# Substitutions in a minibinder against the bacterial protein annotated as RNA signal recognition particle 4.5S RNA

Target sequence: MSYIDGFVVPVPAAKKEEYRLMSEKASVVFLDHGAIRHVEAWGDDVPDGKVTDFKGSVKAEDGEVVVFSWIEWPSKAARDAGMAAAMKDPRFDGMGPMPFDGKRMIFGGFAVILDAMGKAP

Starting binder sequence: SLEEVIDELLDNVGMSGLLAYMPYLSILNSMARNAAAGDEEGLAKDREALRELRRFAYKMYRKYKAQ

A model of the two together, with the target as the first chain:
């Protein structure tokens, strides 16, 4: 079964392109180390919840957009090895400051329990 | 402390800080679960993982301070 690292990130709206460019560079590293897919999705229709919501989960501030992103791996073992190798990859050394508050990002590892595919277009 | 090093890396070094921070939180969470379960083998693996993370974080910290 595949495995997912999931992320929710509060990013200043003014830094969208800076965020995309940094993500593109990071994506190359993760894919080189065995990830099979990397998606970054810019918040568009992210509603306020009655009890909680995406924005509350990361304490999003005025002027910030919530990014929902994930990395797919072929297995947990592949993810554990790939993340460890990516951590040491020197291509991350020169990326400069993150265009978001890293301490407010939330993340986790998720074992896939349903992987349904829609019909081909 | 390791936490203080990671915090400073997050504030000042960007992606390398994040790459230390993510496994740090994951290892702490794993240790809490394994301690509650009495899983000594899991705790031993967690301590080894934390030692490896400490080596990485301090290596990055020294590089940052040498700049």
């Amino acid at each position: 079964m595949s495995y997912i690292d999931g992320f929710v990130v509060p990013v200043p709206a003014a830094k969208k392109e800076e965020y995309r460019l940094m993500s593109e560079k990071a994506s190359v590293v993760f894919l080189d180390h065995g990830a099979i897919r990397h998606v970054e999705a810019w918040g568009d229709d992210v509603p306020d919840g009655k009890v909680t919501d995406f924005k509350g989960s990361v304490k999003a501030e005025d002027g910030e957009v919530v990014v929902f992103s994930w990395i797919e791996w072929p297995s947990k073992a592949a993810r554990d090895a790939g993340m460890a190798a990516a951590m040491k990859d020197p291509r991350f050394d020169g990326m400069g400051p993150m265009p978001f508050d890293g301490k407010r990002m939330i993340f986790g590892g998720f074992a896939v329990i349903l992987d349904a595919m829609g019909k081909a277009p | 402390s390791l936490e203080e090093v990671i915090d400073e890396l997050l504030d000042n070094v960007g992606m390398s800080g994040l790459l230390a921070y993510m496994p740090y939180l994951s290892i702490l969470n794993s240790m809490a679960r394994n301690a509650a379960a009495g899983d000594e083998e899991g705790l031993a693996k967690d301590r080894e993982a934390l030692r490896e993370l400490r080596r990485f974080a301090y290596k990055m910290y020294r590089k940052y301070k040498a700049q």

All structures and binding effects here are model predictions, and experiments might show otherwise.

## The central helix and its flanking helices

Round 1 introduces Leu10→Asp and Leu18→Phe into the binder. Leu10, in helix 1, rests against target Lys103, and Leu18, in the central helix 2, against target Met98 and Met105. Carrying both substitutions, the binder is predicted to be impaired in binding relative to the starting design, which remains the running best. The variant has no reliable placement on the target. Lost nonpolar contact at position 10 or crowding at position 18 could be responsible.

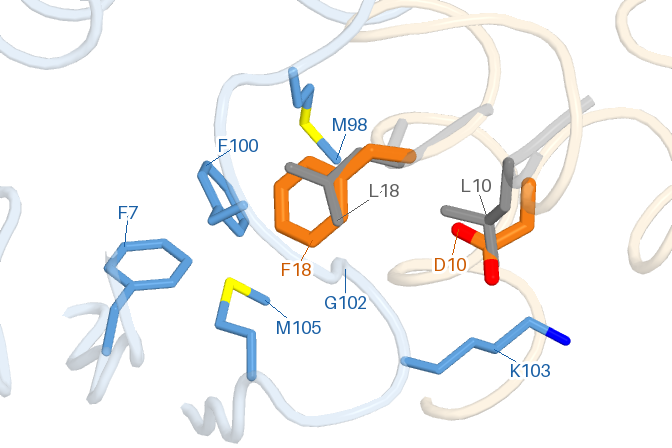
Leu10→Asp and Leu18→Phe near target Met98, Lys103 and Met105, with old side chains gray, new ones orange and target residues blue. Each close-up shows one of several predicted models, with close polar atoms joined by dashes; the description keeps to bonds found in a majority of the models.

Round 2 combines Met22→Tyr and Phe56→Met. Binder Met22, in helix 2, contacts target Phe7, Met105 and Phe107, while Phe56, in helix 3, meets target Met87. In this binder, the pair reduces predicted binding and is dropped. The bound arrangement is uncertain, but a rigid, polar-tipped ring may fit poorly where flexible methionine lay.

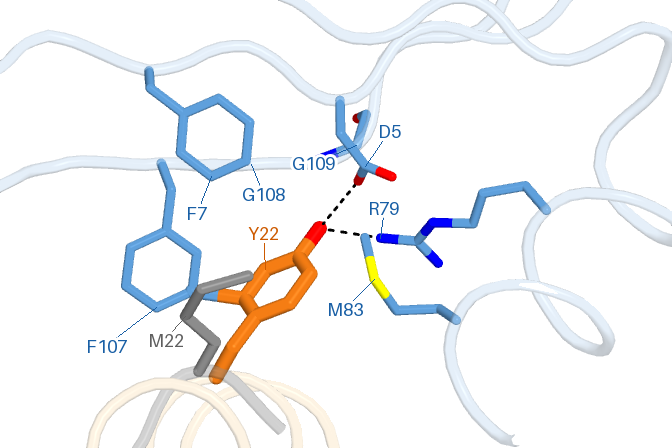
Binder Met22→Tyr near target Phe7, Arg79, Met83 and Phe107.

Round 3 makes Phe56→Ile and Met60→His in helix 3, where Phe56 contacts target Met87 and Met60 grazes target Asp93. The substitutions render the modelled binder about as sticky as before, and neither is kept. Ile56 lies against target Met87 and Lys88, while His60 stays marginal. Target Lys88 gains a salt bridge to binder Glu52 but also nears the like-charged binder Arg55, effects that may offset each other.

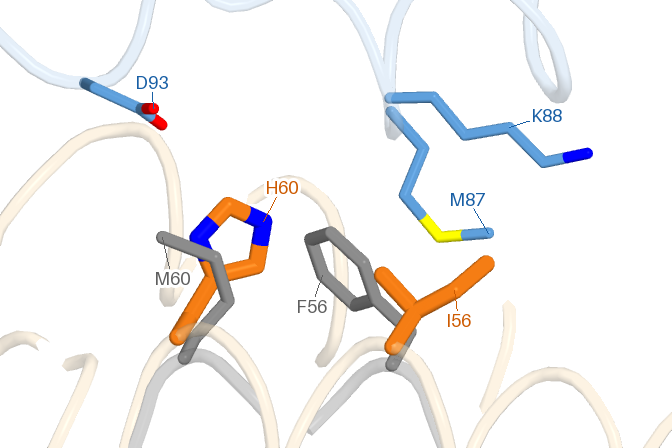
Phe56→Ile and Met60→His beside target Met87, Lys88 and Asp93.

Round 4 pairs Gly14→Leu with Met60→Phe. Gly14, in the loop before helix 2, skims target Gly96, Pro97 and Met98, and Met60 lightly touches target Asp93. The sequence containing both is predicted to bind far more loosely and is discarded. No dependable complex emerges. The loop may need a small residue, although the effect of Phe60 cannot be separated.

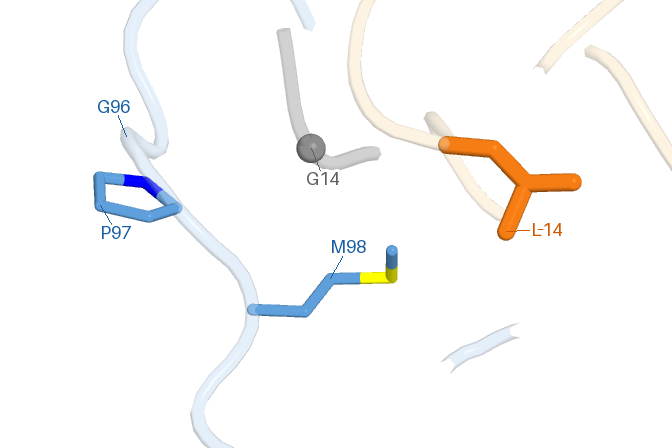
Gly14→Leu, laid onto the earlier design's pose, beside target Gly96, Pro97 and Met98.

Round 5 tests Asp7→Glu and Met15→Tyr. Asp7, in helix 1, forms a salt bridge with target Lys103, and Met15, in helix 2, contacts the target's Met22, Phe92 and Met95. Carrying these, the binder is essentially unchanged in predicted binding, so the running best stands. Tyr15 additionally reaches target Ala26 and Phe30, whereas Glu7 loses the salt bridge. Broader aromatic packing may compensate for the lost charge pair.

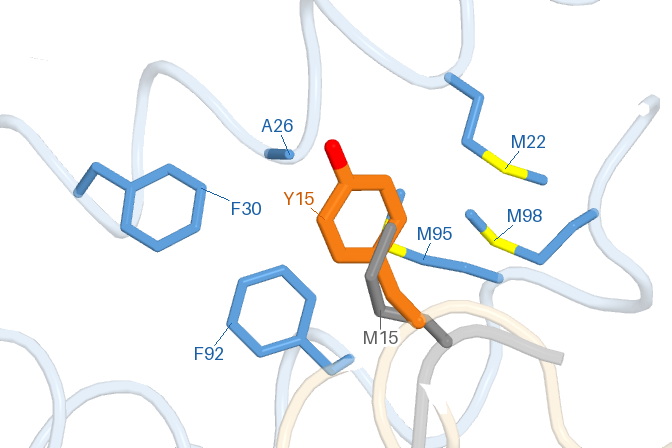
Met15→Tyr among target Met22, Ala26, Phe30, Phe92 and Met95.

Round 6 makes Met22→Ile and Met60→Leu. Binder Met22 lies against target Phe7, Met105 and Phe107, and Met60 just reaches target Asp93. In this binder, the pair does not appreciably alter computed binding and is not retained. Ile22 keeps target Met105 and Phe107 but loses Phe7, and Leu60 makes no lasting contact. Elsewhere, binder Ser16, Leu19 and Glu52 gain contacts with target Asp93, Phe30 and Lys88, respectively. Isoleucine appears to be an adequate nonpolar replacement at position 22.

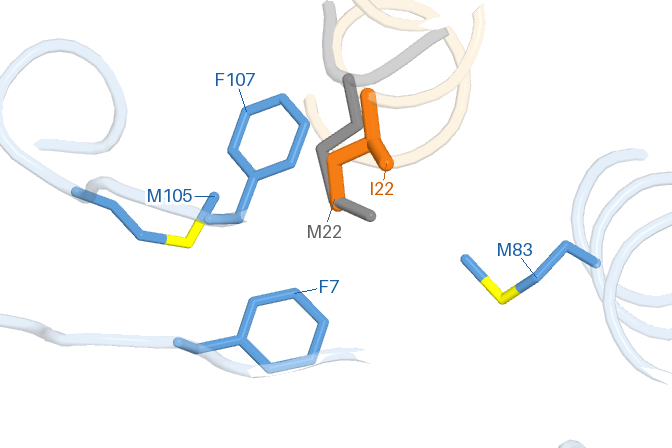
Binder Met22→Ile near target Phe7, Met83, Met105 and Phe107.

## Helix 2 and the preceding loop

Round 7 introduces Ser16→Pro and Met22→Glu. Ser16, near the start of helix 2, brushes target Phe92 and Asp93, while binder Met22 occupies the target patch of Phe7, Met105 and Phe107. The substitutions render the binder less sticky in the prediction, and the variant is set aside. Its position on the target is unresolved. Burying a carboxylate among nonpolar side chains is a plausible cost.

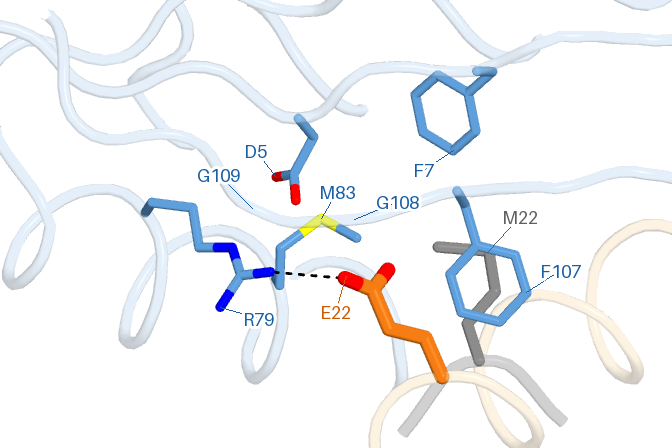
Binder Met22→Glu near target Asp5, Phe7, Arg79 and Phe107.

Round 8 combines Gly14→Tyr and Leu18→Asn. Gly14 borders the target loop from Gly96 to Met98, and Leu18 contacts target Met98 and Met105. The sequence containing this pair is expected to bind far more loosely and is not kept. Without a trustworthy pose, the explanation is tentative: tyrosine may crowd the loop, and polar asparagine is a poor partner for methionines.

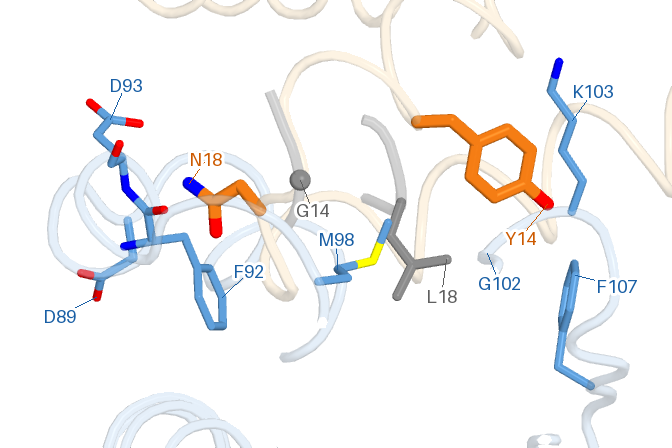
Gly14→Tyr and Leu18→Asn, laid onto the earlier design's pose, with target Phe92, Met98, Lys103 and Phe107.

Round 9 makes Ser16→Pro and Pro23→Gln in helix 2. Ser16 has only glancing contact with target Phe92 and Asp93, as does Pro23 with target Met87. Carrying both, the binder is greatly improved in predicted binding and becomes the running best. Pro16 settles against target Phe92 and Gln23 against target Met87. Binder Leu19, Leu53 and Phe56 gain target Phe30, Met87 and Lys88, respectively, although binder Asp7 loses its salt bridge.

Proline lacks a backbone amide hydrogen and suits a helix's first turn better than its middle, so moving it may seat helix 2 more firmly. Neither substitution is isolated, but the presence of Pro16 here suggests that Glu22 was the liability in round 7.

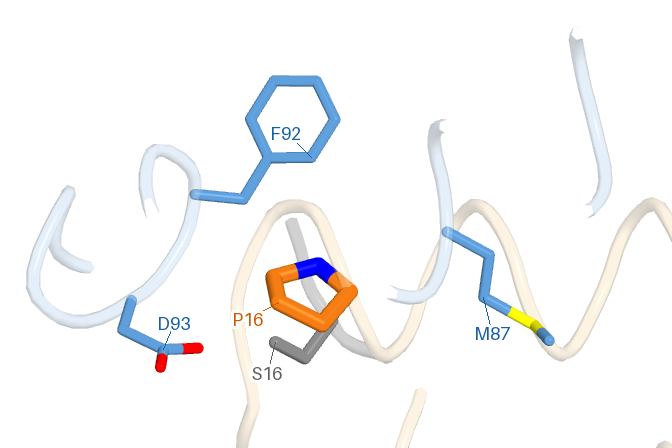
Ser16→Pro beside target Met87, Phe92 and Asp93.

Round 10 tests Gly14→Ser and Leu19→Met. Gly14 skims target Gly96 to Met98, and Leu19, in helix 2, sits among target Phe30, Met87 and Phe92. In this binder, the pair leaves predicted binding about the same and is not adopted. Met19 adds target Met83 and Ala86, and binder Val13 forms a backbone hydrogen bond with target Met98. A small loop residue and a flexible nonpolar chain seem tolerated, though the extra contacts bring no evident gain.

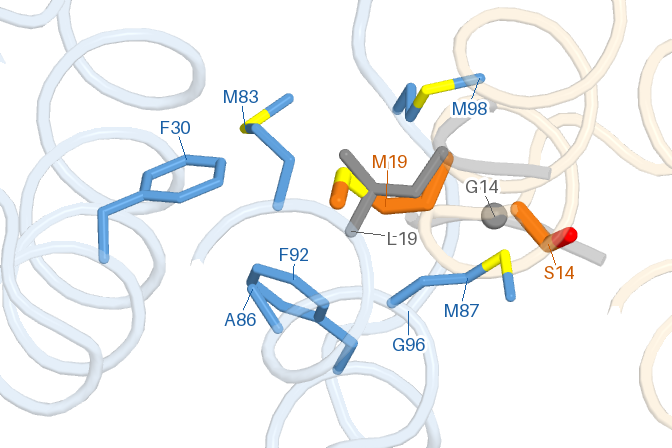
Gly14→Ser and Leu19→Met with target Phe30, Met83, Met87, Phe92 and Met98.

Round 11 introduces Tyr21→Met and Met22→Pro midway along helix 2. Tyr21 lightly touches target Gly102 and Phe107, and binder Met22 contacts target Phe7, Met105 and Phe107. The substitutions render the modelled binder far less sticky and are rejected. Pro22 retains only target Phe107, and binder Leu10, Pro16 and Phe56 also lose contacts. Such scattered losses are consistent with an internal proline distorting the helix, though removing the tyrosine may contribute.

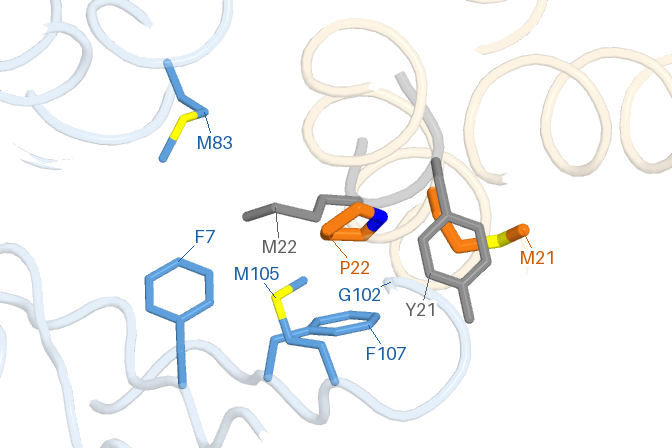
Binder Tyr21→Met and Met22→Pro near target Phe7, Gly102, Met105 and Phe107.

Round 12 pairs Leu18→Val with Leu19→Pro. In the running best, Leu18 meets target Phe100 and Met105, and Leu19 meets target Phe30, Met87 and Phe92. The sequence containing both is predicted to bind far more loosely and is dropped. No convincing bound structure is obtained. Both replacements shorten a nonpolar side chain and favor helices less than leucine does, probably undermining packing and backbone together.

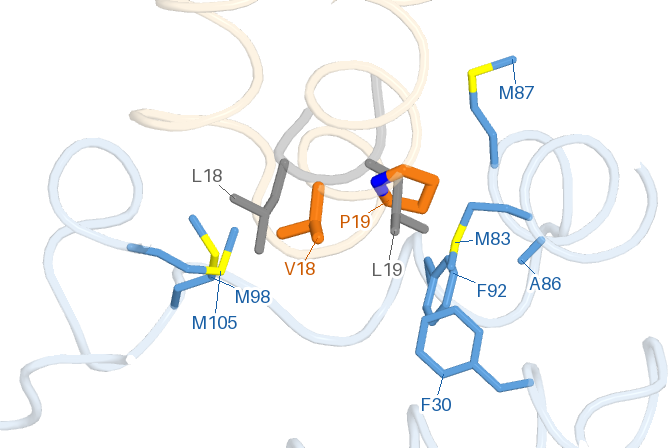
Leu18→Val and Leu19→Pro with target Phe30, Met87, Phe92 and Met105.

## Contacts around target Met87, Phe107 and Lys103

Round 13 makes Leu19→Tyr and Ser26→Trp. Leu19 contacts target Phe30, Met87 and Phe92, while Ser26, farther along helix 2, grazes target Arg79 and Phe107. Carrying these, the binder is impaired in computed binding, and the running best stands. Trp26 lies against target Arg79, Phe107 and Gly108. Tyr19 contacts target Met83 and Met87 but loses Phe30 and Phe92, suggesting that its ring fits poorly where leucine and methionine are accommodated.

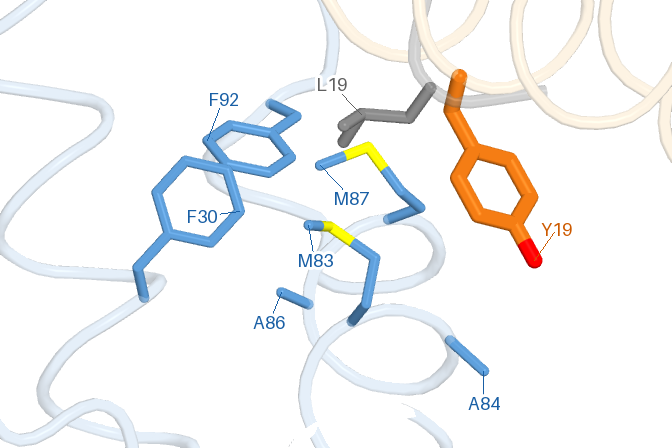
Leu19→Tyr among target Phe30, Met83, Met87 and Phe92.

Round 14 combines Gln23→Asn and Ser26→Phe. Gln23 rests on target Met87, and Ser26 is at the fringe of target Arg79 and Phe107. In this binder, the pair has little effect on predicted binding and is not carried forward. Asn23 contacts target Met83 and Met87, and Phe26 reaches the same target residues as Trp26 did. A ring at position 26 thus seems tolerable, which points toward Tyr19 as the likelier cost in round 13.

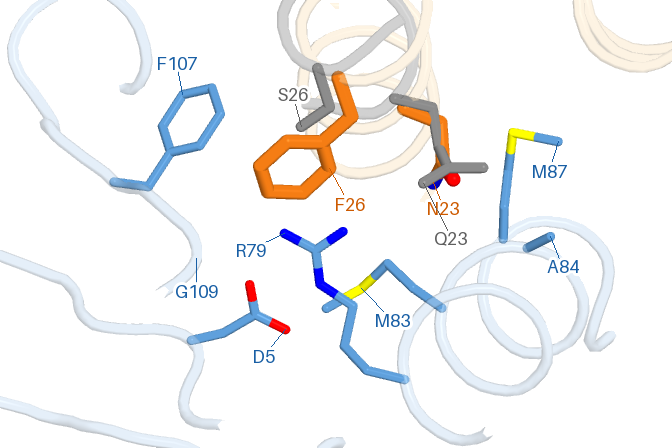
Gln23→Asn and Ser26→Phe near target Arg79, Met83, Met87 and Phe107.

Round 15 tests Leu10→Val and Ser26→Thr. Leu10 lies against target Gly102 and Lys103, and Ser26 brushes target Arg79 and Phe107. The substitutions render the binder stickier in the prediction, and both enter the running best. Each new residue keeps its predecessor's partners. Binder Asp7 regains its salt bridge to target Lys103 and binder Leu18 reaches target Gly102, perhaps because the shorter valine lets helix 1 settle differently. However, binder Asp11 approaches the like-charged target Asp101, and binder Lys63 loses its bridge to target Asp93, so the contacts explain the gain only partly.

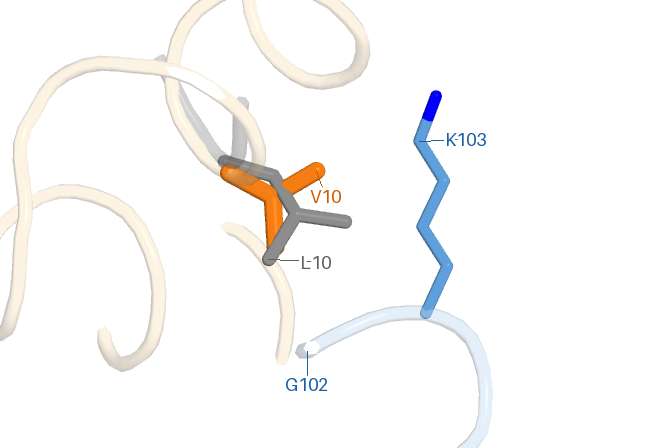
Leu10→Val beside target Gly102 and Lys103.

Round 16 introduces Met22→Ile and Glu48→Ala. Binder Met22 contacts target Phe7, Met105 and Phe107, whereas Glu48, in helix 3, has no persistent partner on the target. The sequence containing both is predicted to bind more tightly and becomes the running best. Ile22 keeps target Met105 and Phe107, binder Tyr21 now leans on target Phe107, and Ala48 stays out of steady contact. Since Met22→Ile was part of a neutral pair in round 6, the gain may depend on the intervening substitutions or on helix-favoring alanine. The contacts do not settle which.

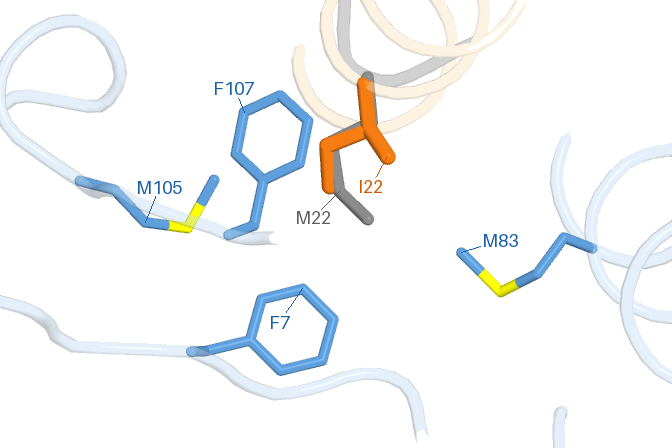
Binder Met22→Ile with target Phe7, Met83, Met105 and Phe107.

Round 17 makes Val10→Ile and Gln23→Leu. Val10 contacts target Gly102 and Lys103, and Gln23 now contacts target Met83 and Met87. Carrying these, the binder is severely impaired in predicted binding, and neither is kept. Leu23 retains both methionines, but Ile10 loses target Gly102, and binder Asp11 no longer packs against target Lys103. Added bulk at position 10 or lost polarity at position 23 may matter, although these modest shifts hardly explain so large a decline.

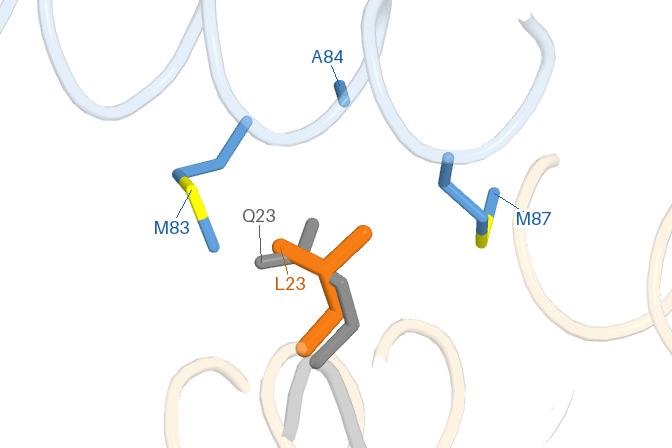
Gln23→Leu beside target Met83, Ala84 and Met87.

## The interface as a whole

The best design overall comes from round 16 and is predicted to bind far better than the start, with a confidently modelled interface. It carries Leu10→Val, Ser16→Pro, Met22→Ile, Pro23→Gln, Ser26→Thr and Glu48→Ala.

Final binder sequence: SLEEVIDELVDNVGMPGLLAYIQYLTILNSMARNAAAGDEEGLAKDRAALRELRRFAYKMYRKYKAQ

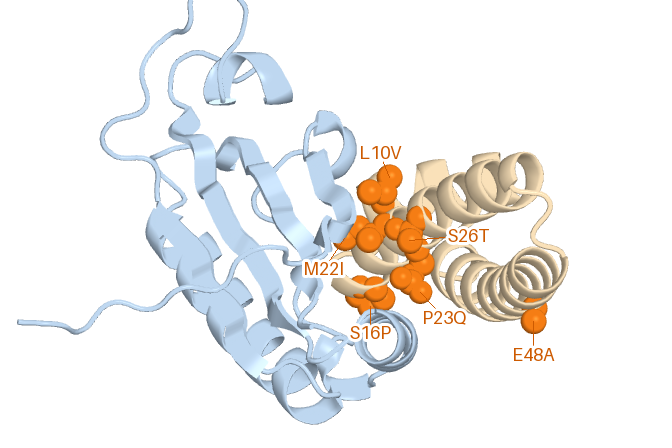
The whole final complex, with the target pale blue, the binder pale orange and side chains that differ from the start as orange spheres.

The predictions favor an uninterrupted helix 2 laid across the target's methionines and phenylalanines. Nonpolar binder residues carry this interface: Met15 and Pro16 on target Phe92; Leu18 on target Met98, Phe100 and Met105; leucine or methionine at 19 among target Phe30, Met87 and Phe92; and isoleucine or methionine at 22, joined by Tyr21 and Leu25, on target Phe107. An amide side chain at 23 suits the contact with target Met83 and Met87.

On one flank, the favored binder places a compact Val10 and acidic Asp7 and Asp11 around target Lys103. On the other, its Leu53 and Phe56 cover target Met87, while its Glu52 pairs with target Lys88.

Because the substitutions come in pairs, these preferences remain inferences. The predictions disfavor proline beyond the first turn of helix 2, bulky residues at 14, tyrosine at 19 or 22, and charged or polar replacements at 10, 18 and 22. They also disfavor Ile10 combined with Leu23, so greater hydrophobicity alone does not ensure tighter predicted binding, even on this largely nonpolar surface.